Side-chain swaps in a minibinder against a Burkholderia DUF2591 protein

The starting design was a 73-residue minibinder that sat with a loop near its N-terminus and two helices against its target, a DUF2591 domain-containing protein from Burkholderia.

Target sequence: MHIERLKMLSNMLRTVNPNHFDLGDWVDSPWSTREALAIPSSGLPQRIVECGTTACAVGWACTTPEFQAQGLSYKWDEVCYSSALSPTFDGKESWEAVCAFFEIDRPTADYLFSHHEYEVGRATPPSDVVERIEAVIRGEGTHG

Starting binder sequence: KRPINFYHSDDSKKDKLLLNEVMEKQIKKLGFVGLPEEIMRLLFKQLMREADGVEEEDFEEKVKEIVKEFLLN

Structure prediction before any mutation:
């Protein structure tokens, strides 16, 4: 378990605007794939805010320079008429990248970052994710 | 029975492909042909937001409702 990366994420999430936070997707893209690929990596956080869209916990992390300096990044894919962001790390994508970057197993990654593991689902506020991250760091890993 | 899931899932590609198939079927049934790509993108995005989590058995009817509202209003 990479405690310092998890602490970094917890600290970032304390500053994320809840109006631009949604656990339902990495980034809720309003862009075509062409538009998405034209957004510089350093400008994506501002474009999320300006376009009135959202990202989940890992979505915000992988678009943030502090995490990118440690090798967490992203790629864009196209599926039908939608652009889709996926986190990347060490040649891995999606949930494998998340597990590798934070050095956690898949059940722990789901517990922290999957909207299916939260009672309120997509509407889960950043503060609830912070609480779970801090509990996992303390070794509590609570199910109750 | 399972809910349709367009987001965050390793299976979201499958459900997006299903959405595209059902969306195009409903567009054709309403008599539309060759809609601009920009309109298709907006409709697809609205369908993803409004039909996510719908039980598989109800999905086609839900898509039909949204497509009809989007194109006829």
């Amino acid at each position: 378990m990479h405690i310092e990366r998890l602490k970094m994420l917890s600290n970032m999430l304390r500053t994320v605007n809840p109006n631009h936070f949604d656990l339902g997707d990495w980034v809720d893209s309003p862009w075509s794939t062409r538009e998405a690929l034209a957004i510089p990596s350093s400008g994506l956080p501002q474009r999320i805010v300006e376009c009135g869209t959202t990202a989940c916990a890992v979505g915000w992390a992988c678009t943030t320079p502090e995490f990118q300096a440690q090798g967490l990044s992203y790629k864009w894919d196209e599926v039908c008429y939608s652009s889709a962001l996926s986190p990347t790390f060490d040649g891995k994508e999606s949930w494998e990248a998340v597990c590798a970057f934070f050095e956690i197993d898949r059940p722990t990654a789901d517990y922290l970052f999957s909207h299916h593991e939260y009672e309120v689902g997509r509407a889960t506020p950043p503060s609830d994710v912070v609480e779970r991250i801090e509990a996992v760091i303390r070794g509590e890993g609570t199910h109750g | 029975k399972r809910p349709i899931n367009f987001y965050h899932s390793d299976d979201s590609k499958k459900d997006k492909l299903l959405l595209n198939e059902v969306m195009e079927k409903q567009i054709k049934k309403l008599g539309f042909v060759g809609l601009p790509e920009e309109i298709m993108r907006l409709l697809f995005k609205q369908l993803m937001r409004e039909a996510d989590g719908v039980e598989e058995e109800d999905f086609e009817e839900k898509v039909k409702e949204i497509v009809k509202e989007f194109l006829l209003n």

In the binder's loop, His8 nestled among target residues including Trp26, Cys56 and Trp95, while Asp10 formed a salt bridge with target Arg106. Helices 1 and 2 gathered around the target stretch from Val79 to Ser82, and binder Lys45 and Arg49 reached target Asp28.

All structures and binding effects described here were computed, and only experiments could confirm them. Each trial made one or more swaps in the template, meaning the best design up to that point.

Trial 1. R49K, in helix 2, was predicted to be neutral. The arginine had paired with target Asp28 while lying near the positive charge of target Arg122. Lysine kept the salt bridge and avoided that like-charge encounter, but the relief apparently counted for little, and the template kept Arg49.

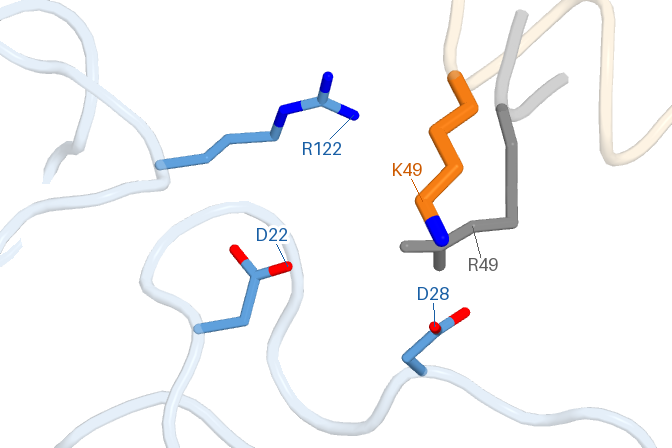
R49K near target Asp22, Asp28 and Arg122, with the old side chain in gray, the new one in orange and target residues in blue. Only one of the repeated predictions is pictured each time, with dashes for its possible hydrogen bonds; only those that persist from model to model count as bonds in the text.

Trial 2. Y7F, in the binder's loop, was predicted to strengthen binding. Tyrosine had rested against target Gly24 and Asp25, whereas phenylalanine touched only Asp25. The contacts did not explain the gain, though the lost hydroxyl had made no hydrogen bond to the target and may have been costly to strip of water. Phe7 entered the template.

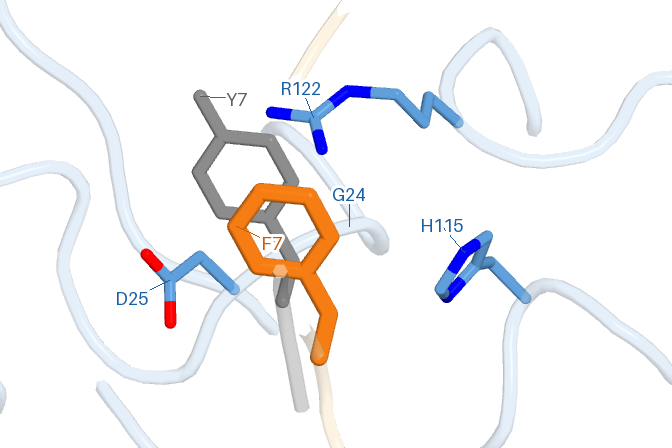
Y7F beside target Gly24, Asp25, His115 and Arg122.

Trial 3. The helix 2 swap M40L was predicted to be harmless, with no benefit either. Methionine and leucine both leaned against target Tyr81, suggesting that either nonpolar side chain could cover this ring. Met40 stayed.

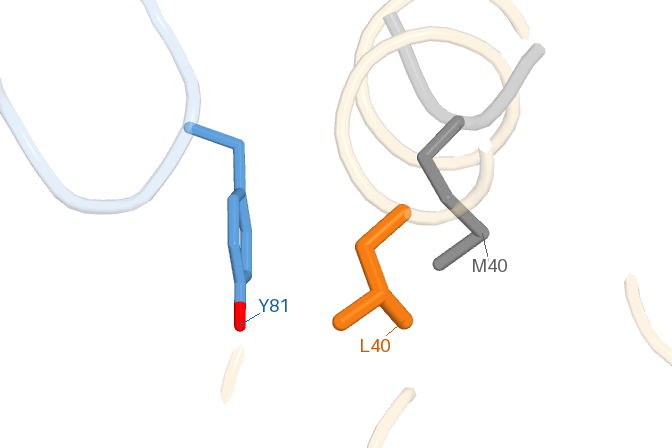
M40L next to target Tyr81.

Trial 4. F44H, also in helix 2, was disfavored by the calculation. Phenylalanine had spanned target Cys80, Tyr81 and Ser82, but histidine reached only Tyr81. In helix 1, binder Lys16 lost target Ser82, Asn20 moved from target Cys80 to Tyr81, and Glu24 gained a hydrogen bond to that tyrosine. The smaller, more polar ring probably filled the site less well, and the swap was dropped.

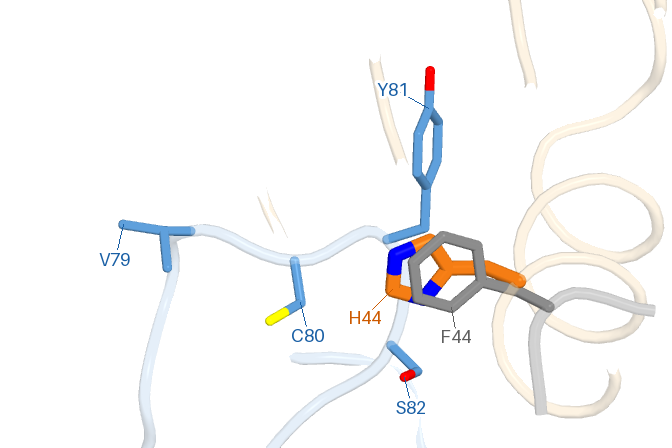
F44H with target Val79, Cys80, Tyr81 and Ser82.

Trial 5. H8F/D10P/D52Q, all in binder loops, was predicted to destabilize the complex severely. In the template, His8 had hydrogen-bonded to the backbone of target Trp26, Asp10 had paired with target Arg106, and Asp52 had made no lasting contact. The variant could not be placed reliably on the target and was set aside. Losing the loop's polar interactions was a plausible cause, but no single swap could be blamed.

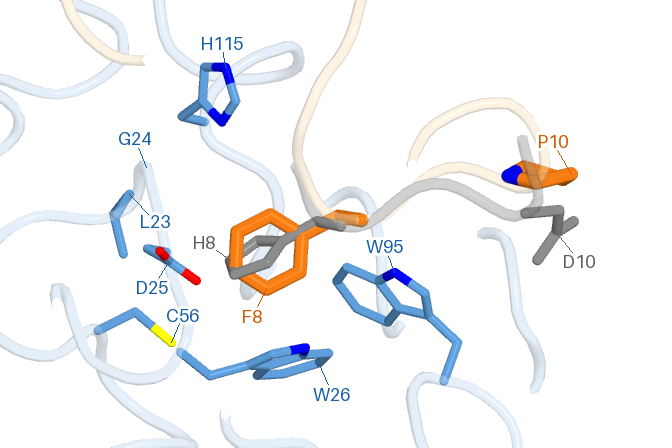
H8F/D10P, with target residues including Leu23, Trp26, Cys56 and Trp95.

Trial 6. E37D/F44E/R49Q, along helix 2, was predicted to be highly deleterious. Glu37 had touched target Tyr81, Phe44 had covered target Cys80 through Ser82, and Arg49 had paired with target Asp28. No dependable bound arrangement emerged, leaving the new contacts unknown. Trading an aromatic ring for a charge may have been costly, although the effects could not be separated. The template was unchanged.

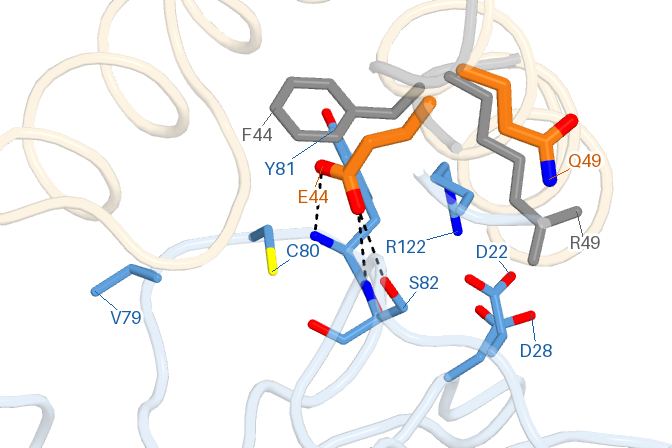
F44E/R49Q, with target Asp22, Asp28, Arg122 and Val79 through Ser82.

Trial 7. The loop swap H8K was predicted to stabilize the complex. Lysine preserved histidine's contacts with target Gly24, Asp25, Trp26, Cys56 and Trp95, along with the hydrogen bond from its own backbone to Trp95. In place of the bond to the Trp26 backbone, it bonded to the backbones of target Leu23 and Phe113. Its long chain seemed well suited to lining this pocket while presenting an amino group to carbonyl oxygens. Lys8 was carried forward.

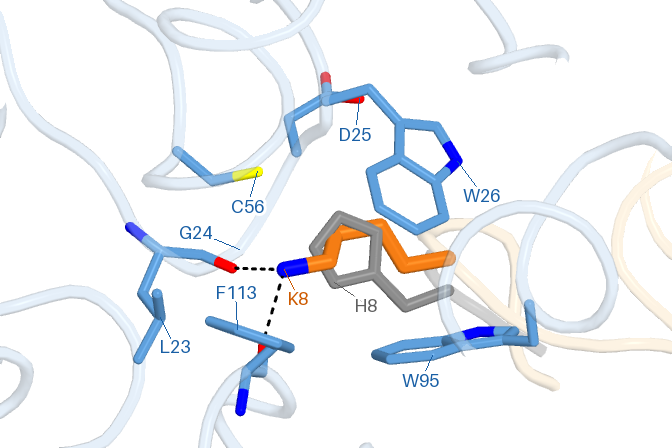
H8K among target residues including Leu23, Trp26, Trp95 and Phe113.

Trial 8. M40Q, in helix 2, was predicted to weaken binding. Glutamine lay against target Tyr81 as methionine had, and even added a hydrogen bond to it. Since leucine had been tolerated, this position seemed to prefer a nonpolar group: a new hydrogen bond need not repay the cost of taking an amide out of water. The template retained methionine.

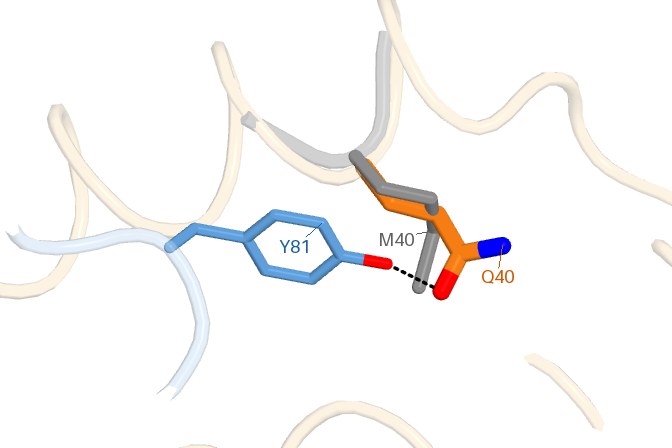
M40Q beside target Tyr81, with the old binder laid onto the new pose.

Trial 9. K8D, in the loop, was predicted to be harmful. Aspartate held on to target Trp95 and found hydrogen bonds to target Ser114, His115 and His116, while binder Phe7 picked up target Gly24. However, lysine's other pocket contacts disappeared. A short carboxylate cannot donate hydrogen bonds to backbone carbonyls, and its new partners apparently did not compensate, so Lys8 remained.

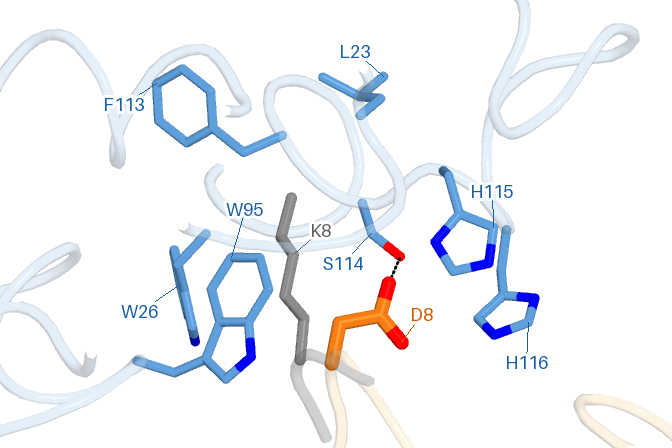
K8D with target residues including Leu23, Trp95 and Phe113 through His116.

Trial 10. K16E, in helix 1, was disfavored by the calculation. Glutamate kept lysine's contact with target Val79 and its hydrogen bond to target Ser82, but no longer fitted as closely against the serine. Elsewhere, binder Lys13 and Arg49 gained salt bridges to target Asp77 and Asp22, and binder Arg41 bonded to the backbone of target Tyr81. The contacts gave no clear explanation, though the shorter chain or reversed charge may have mattered. The swap was not kept.

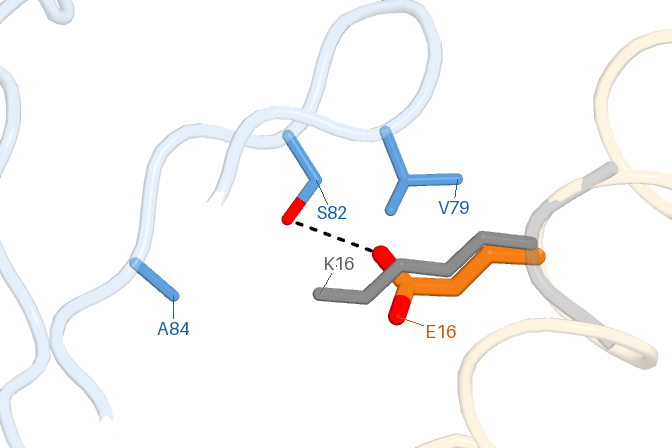
K16E near target Val79, Ser82 and Ala84.

Trial 11. With F44K in helix 2, binding was predicted to weaken greatly. Lysine made a hydrogen bond to the backbone of target Val79 but gave up the ring's coverage of target Cys80, Tyr81 and Ser82. Binder Lys16 and Met48 also lost hold of that serine. Together with the histidine result, this suggested that Phe44 both covered the patch and steadied its neighbors, and it stayed in the template.

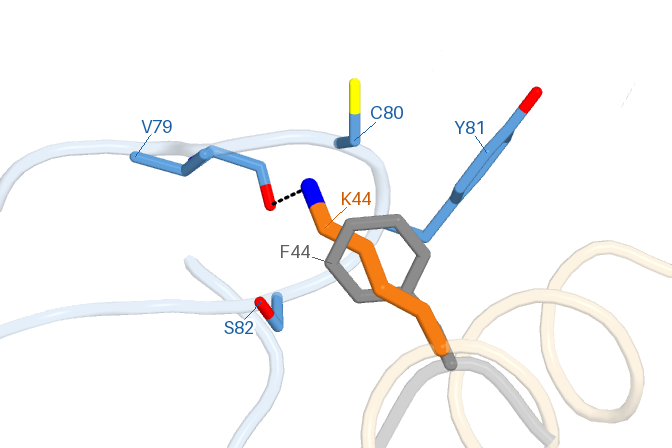
F44K alongside target Val79 through Ser82.

Trial 12. The loop swap K8V was predicted to be strongly deleterious. Valine touched target Trp95 and His115 but lost the rest of the pocket and all of Lys8's hydrogen bonds. New contacts from binder Asn5, Phe7 and Arg49 did not offset this. Valine presumably lacked both the reach and the polar tip this site called for, and it was discarded.

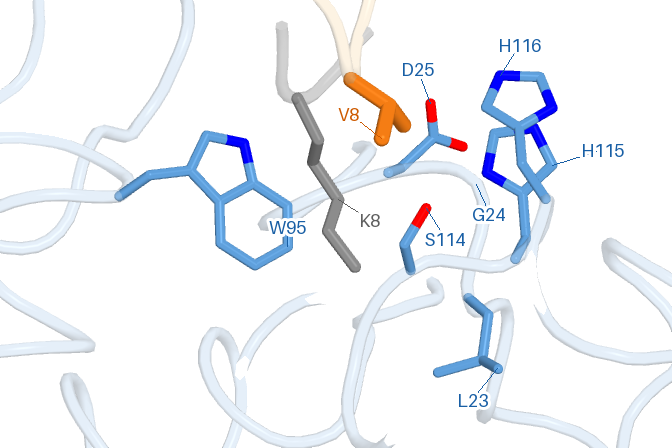
K8V with target residues including Leu23, Gly24, Asp25, Trp95 and His115.

Trial 13. P3Y/L18K/K28E was predicted to be beneficial. Position 3 lay in the binder's loop and positions 18 and 28 in helix 1, and none was in steady contact with the target before or after. The contacts therefore offered no explanation. Changes in loop flexibility or surface charge were possibilities, but no swap could be credited alone. All three joined the template.

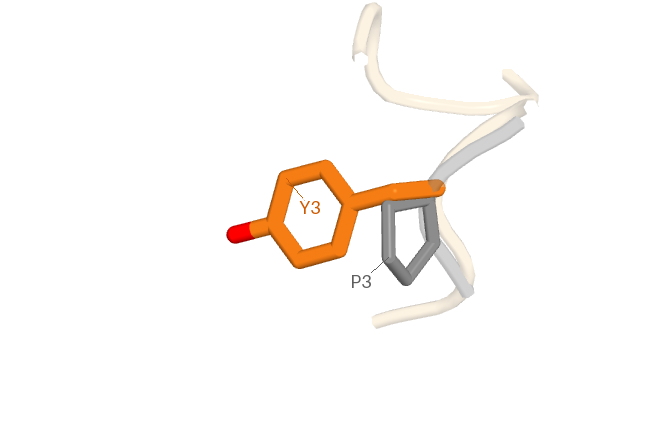
P3Y, with no target residue close enough to be drawn.

Trial 14. D10Q/E24A/R41T was heavily disfavored by the calculation. Loop residue Asp10 had paired with target Arg106, Glu24 in helix 1 had grazed target Tyr81, and Arg41 in helix 2 had rested on target Ser32. The variant's position on the target was too uncertain to interpret. Loss of the salt bridge may have contributed, but so may the other swaps, and none was kept.

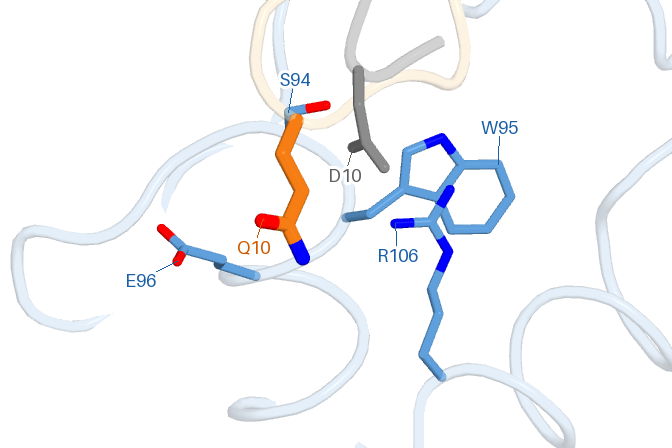
D10Q near target Ser94, Trp95, Glu96 and Arg106.

Trial 15. D10Y, in the loop, was predicted to be very harmful. Where aspartate had formed a salt bridge with target Arg106, tyrosine only brushed it. This single swap pointed more directly to the value of the charge pair, although the ring's bulk could also have hurt. Asp10 was retained.

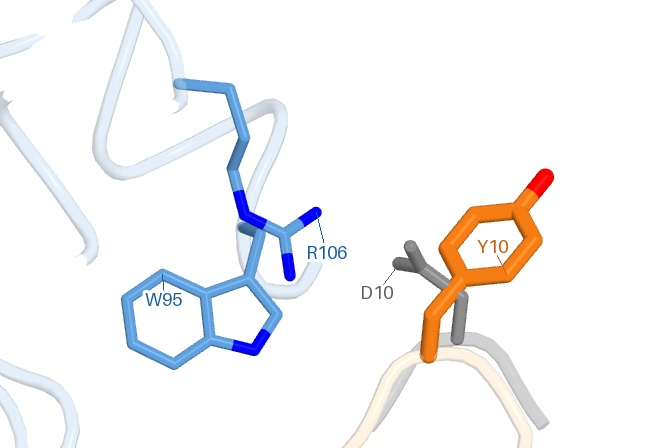
D10Y beside target Trp95 and Arg106.

Trial 16. The helix 1 swap E24R was predicted to destabilize the complex sharply. Glutamate had scarcely reached target Tyr81, whereas arginine hydrogen-bonded to it, and binder Arg41 also settled against that ring. These added contacts did not account for the result. One possibility was that positive charge became crowded around the tyrosine. The template kept Glu24.

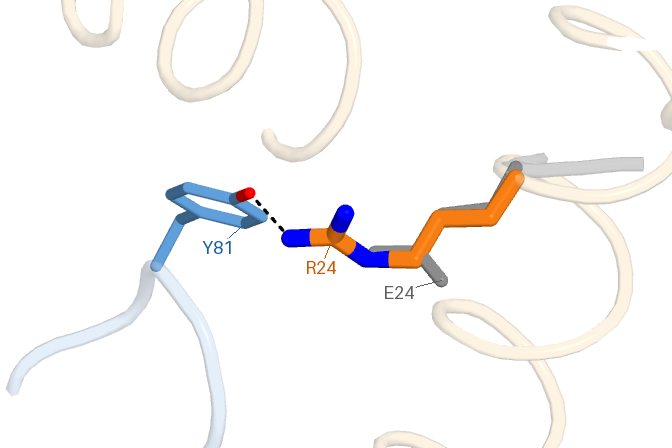
E24R next to target Tyr81.

The best design overall came from trial 13 and carried P3Y/Y7F/H8K/L18K/K28E. The calculation favored it over the starting design by a wide margin, and its interface was modelled with confidence.

Final binder sequence: KRYINFFKSDDSKKDKLKLNEVMEKQIEKLGFVGLPEEIMRLLFKQLMREADGVEEEDFEEKVKEIVKEFLLN

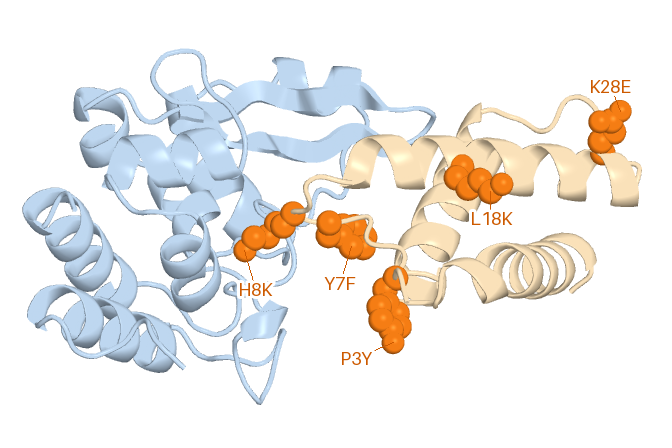
The whole final complex, with the target in pale blue, the binder in pale orange and the side chains changed by P3Y/Y7F/H8K/L18K/K28E as orange spheres.

Against this target, the predictions favored a binder anchored in two regions. In the binder's loop, position 8 did best with lysine, long enough to lie along target Trp26, Cys56 and Trp95 and able to donate hydrogen bonds to the backbones of target Leu23 and Phe113. Position 10 called for an acidic partner for target Arg106, and position 7 preferred phenylalanine to tyrosine.

Around target Val79 through Ser82, the predictions favored a large nonpolar ring at binder position 44, methionine or leucine at 40, and lysine over glutamate at 16. Farther along helix 2, position 49 accepted either arginine or lysine. They argued against short side chains at 8, loss of the acid at 10, polar replacements at 40 or 44, and charge reversal at 16 or 24, even where the new residue added a hydrogen bond.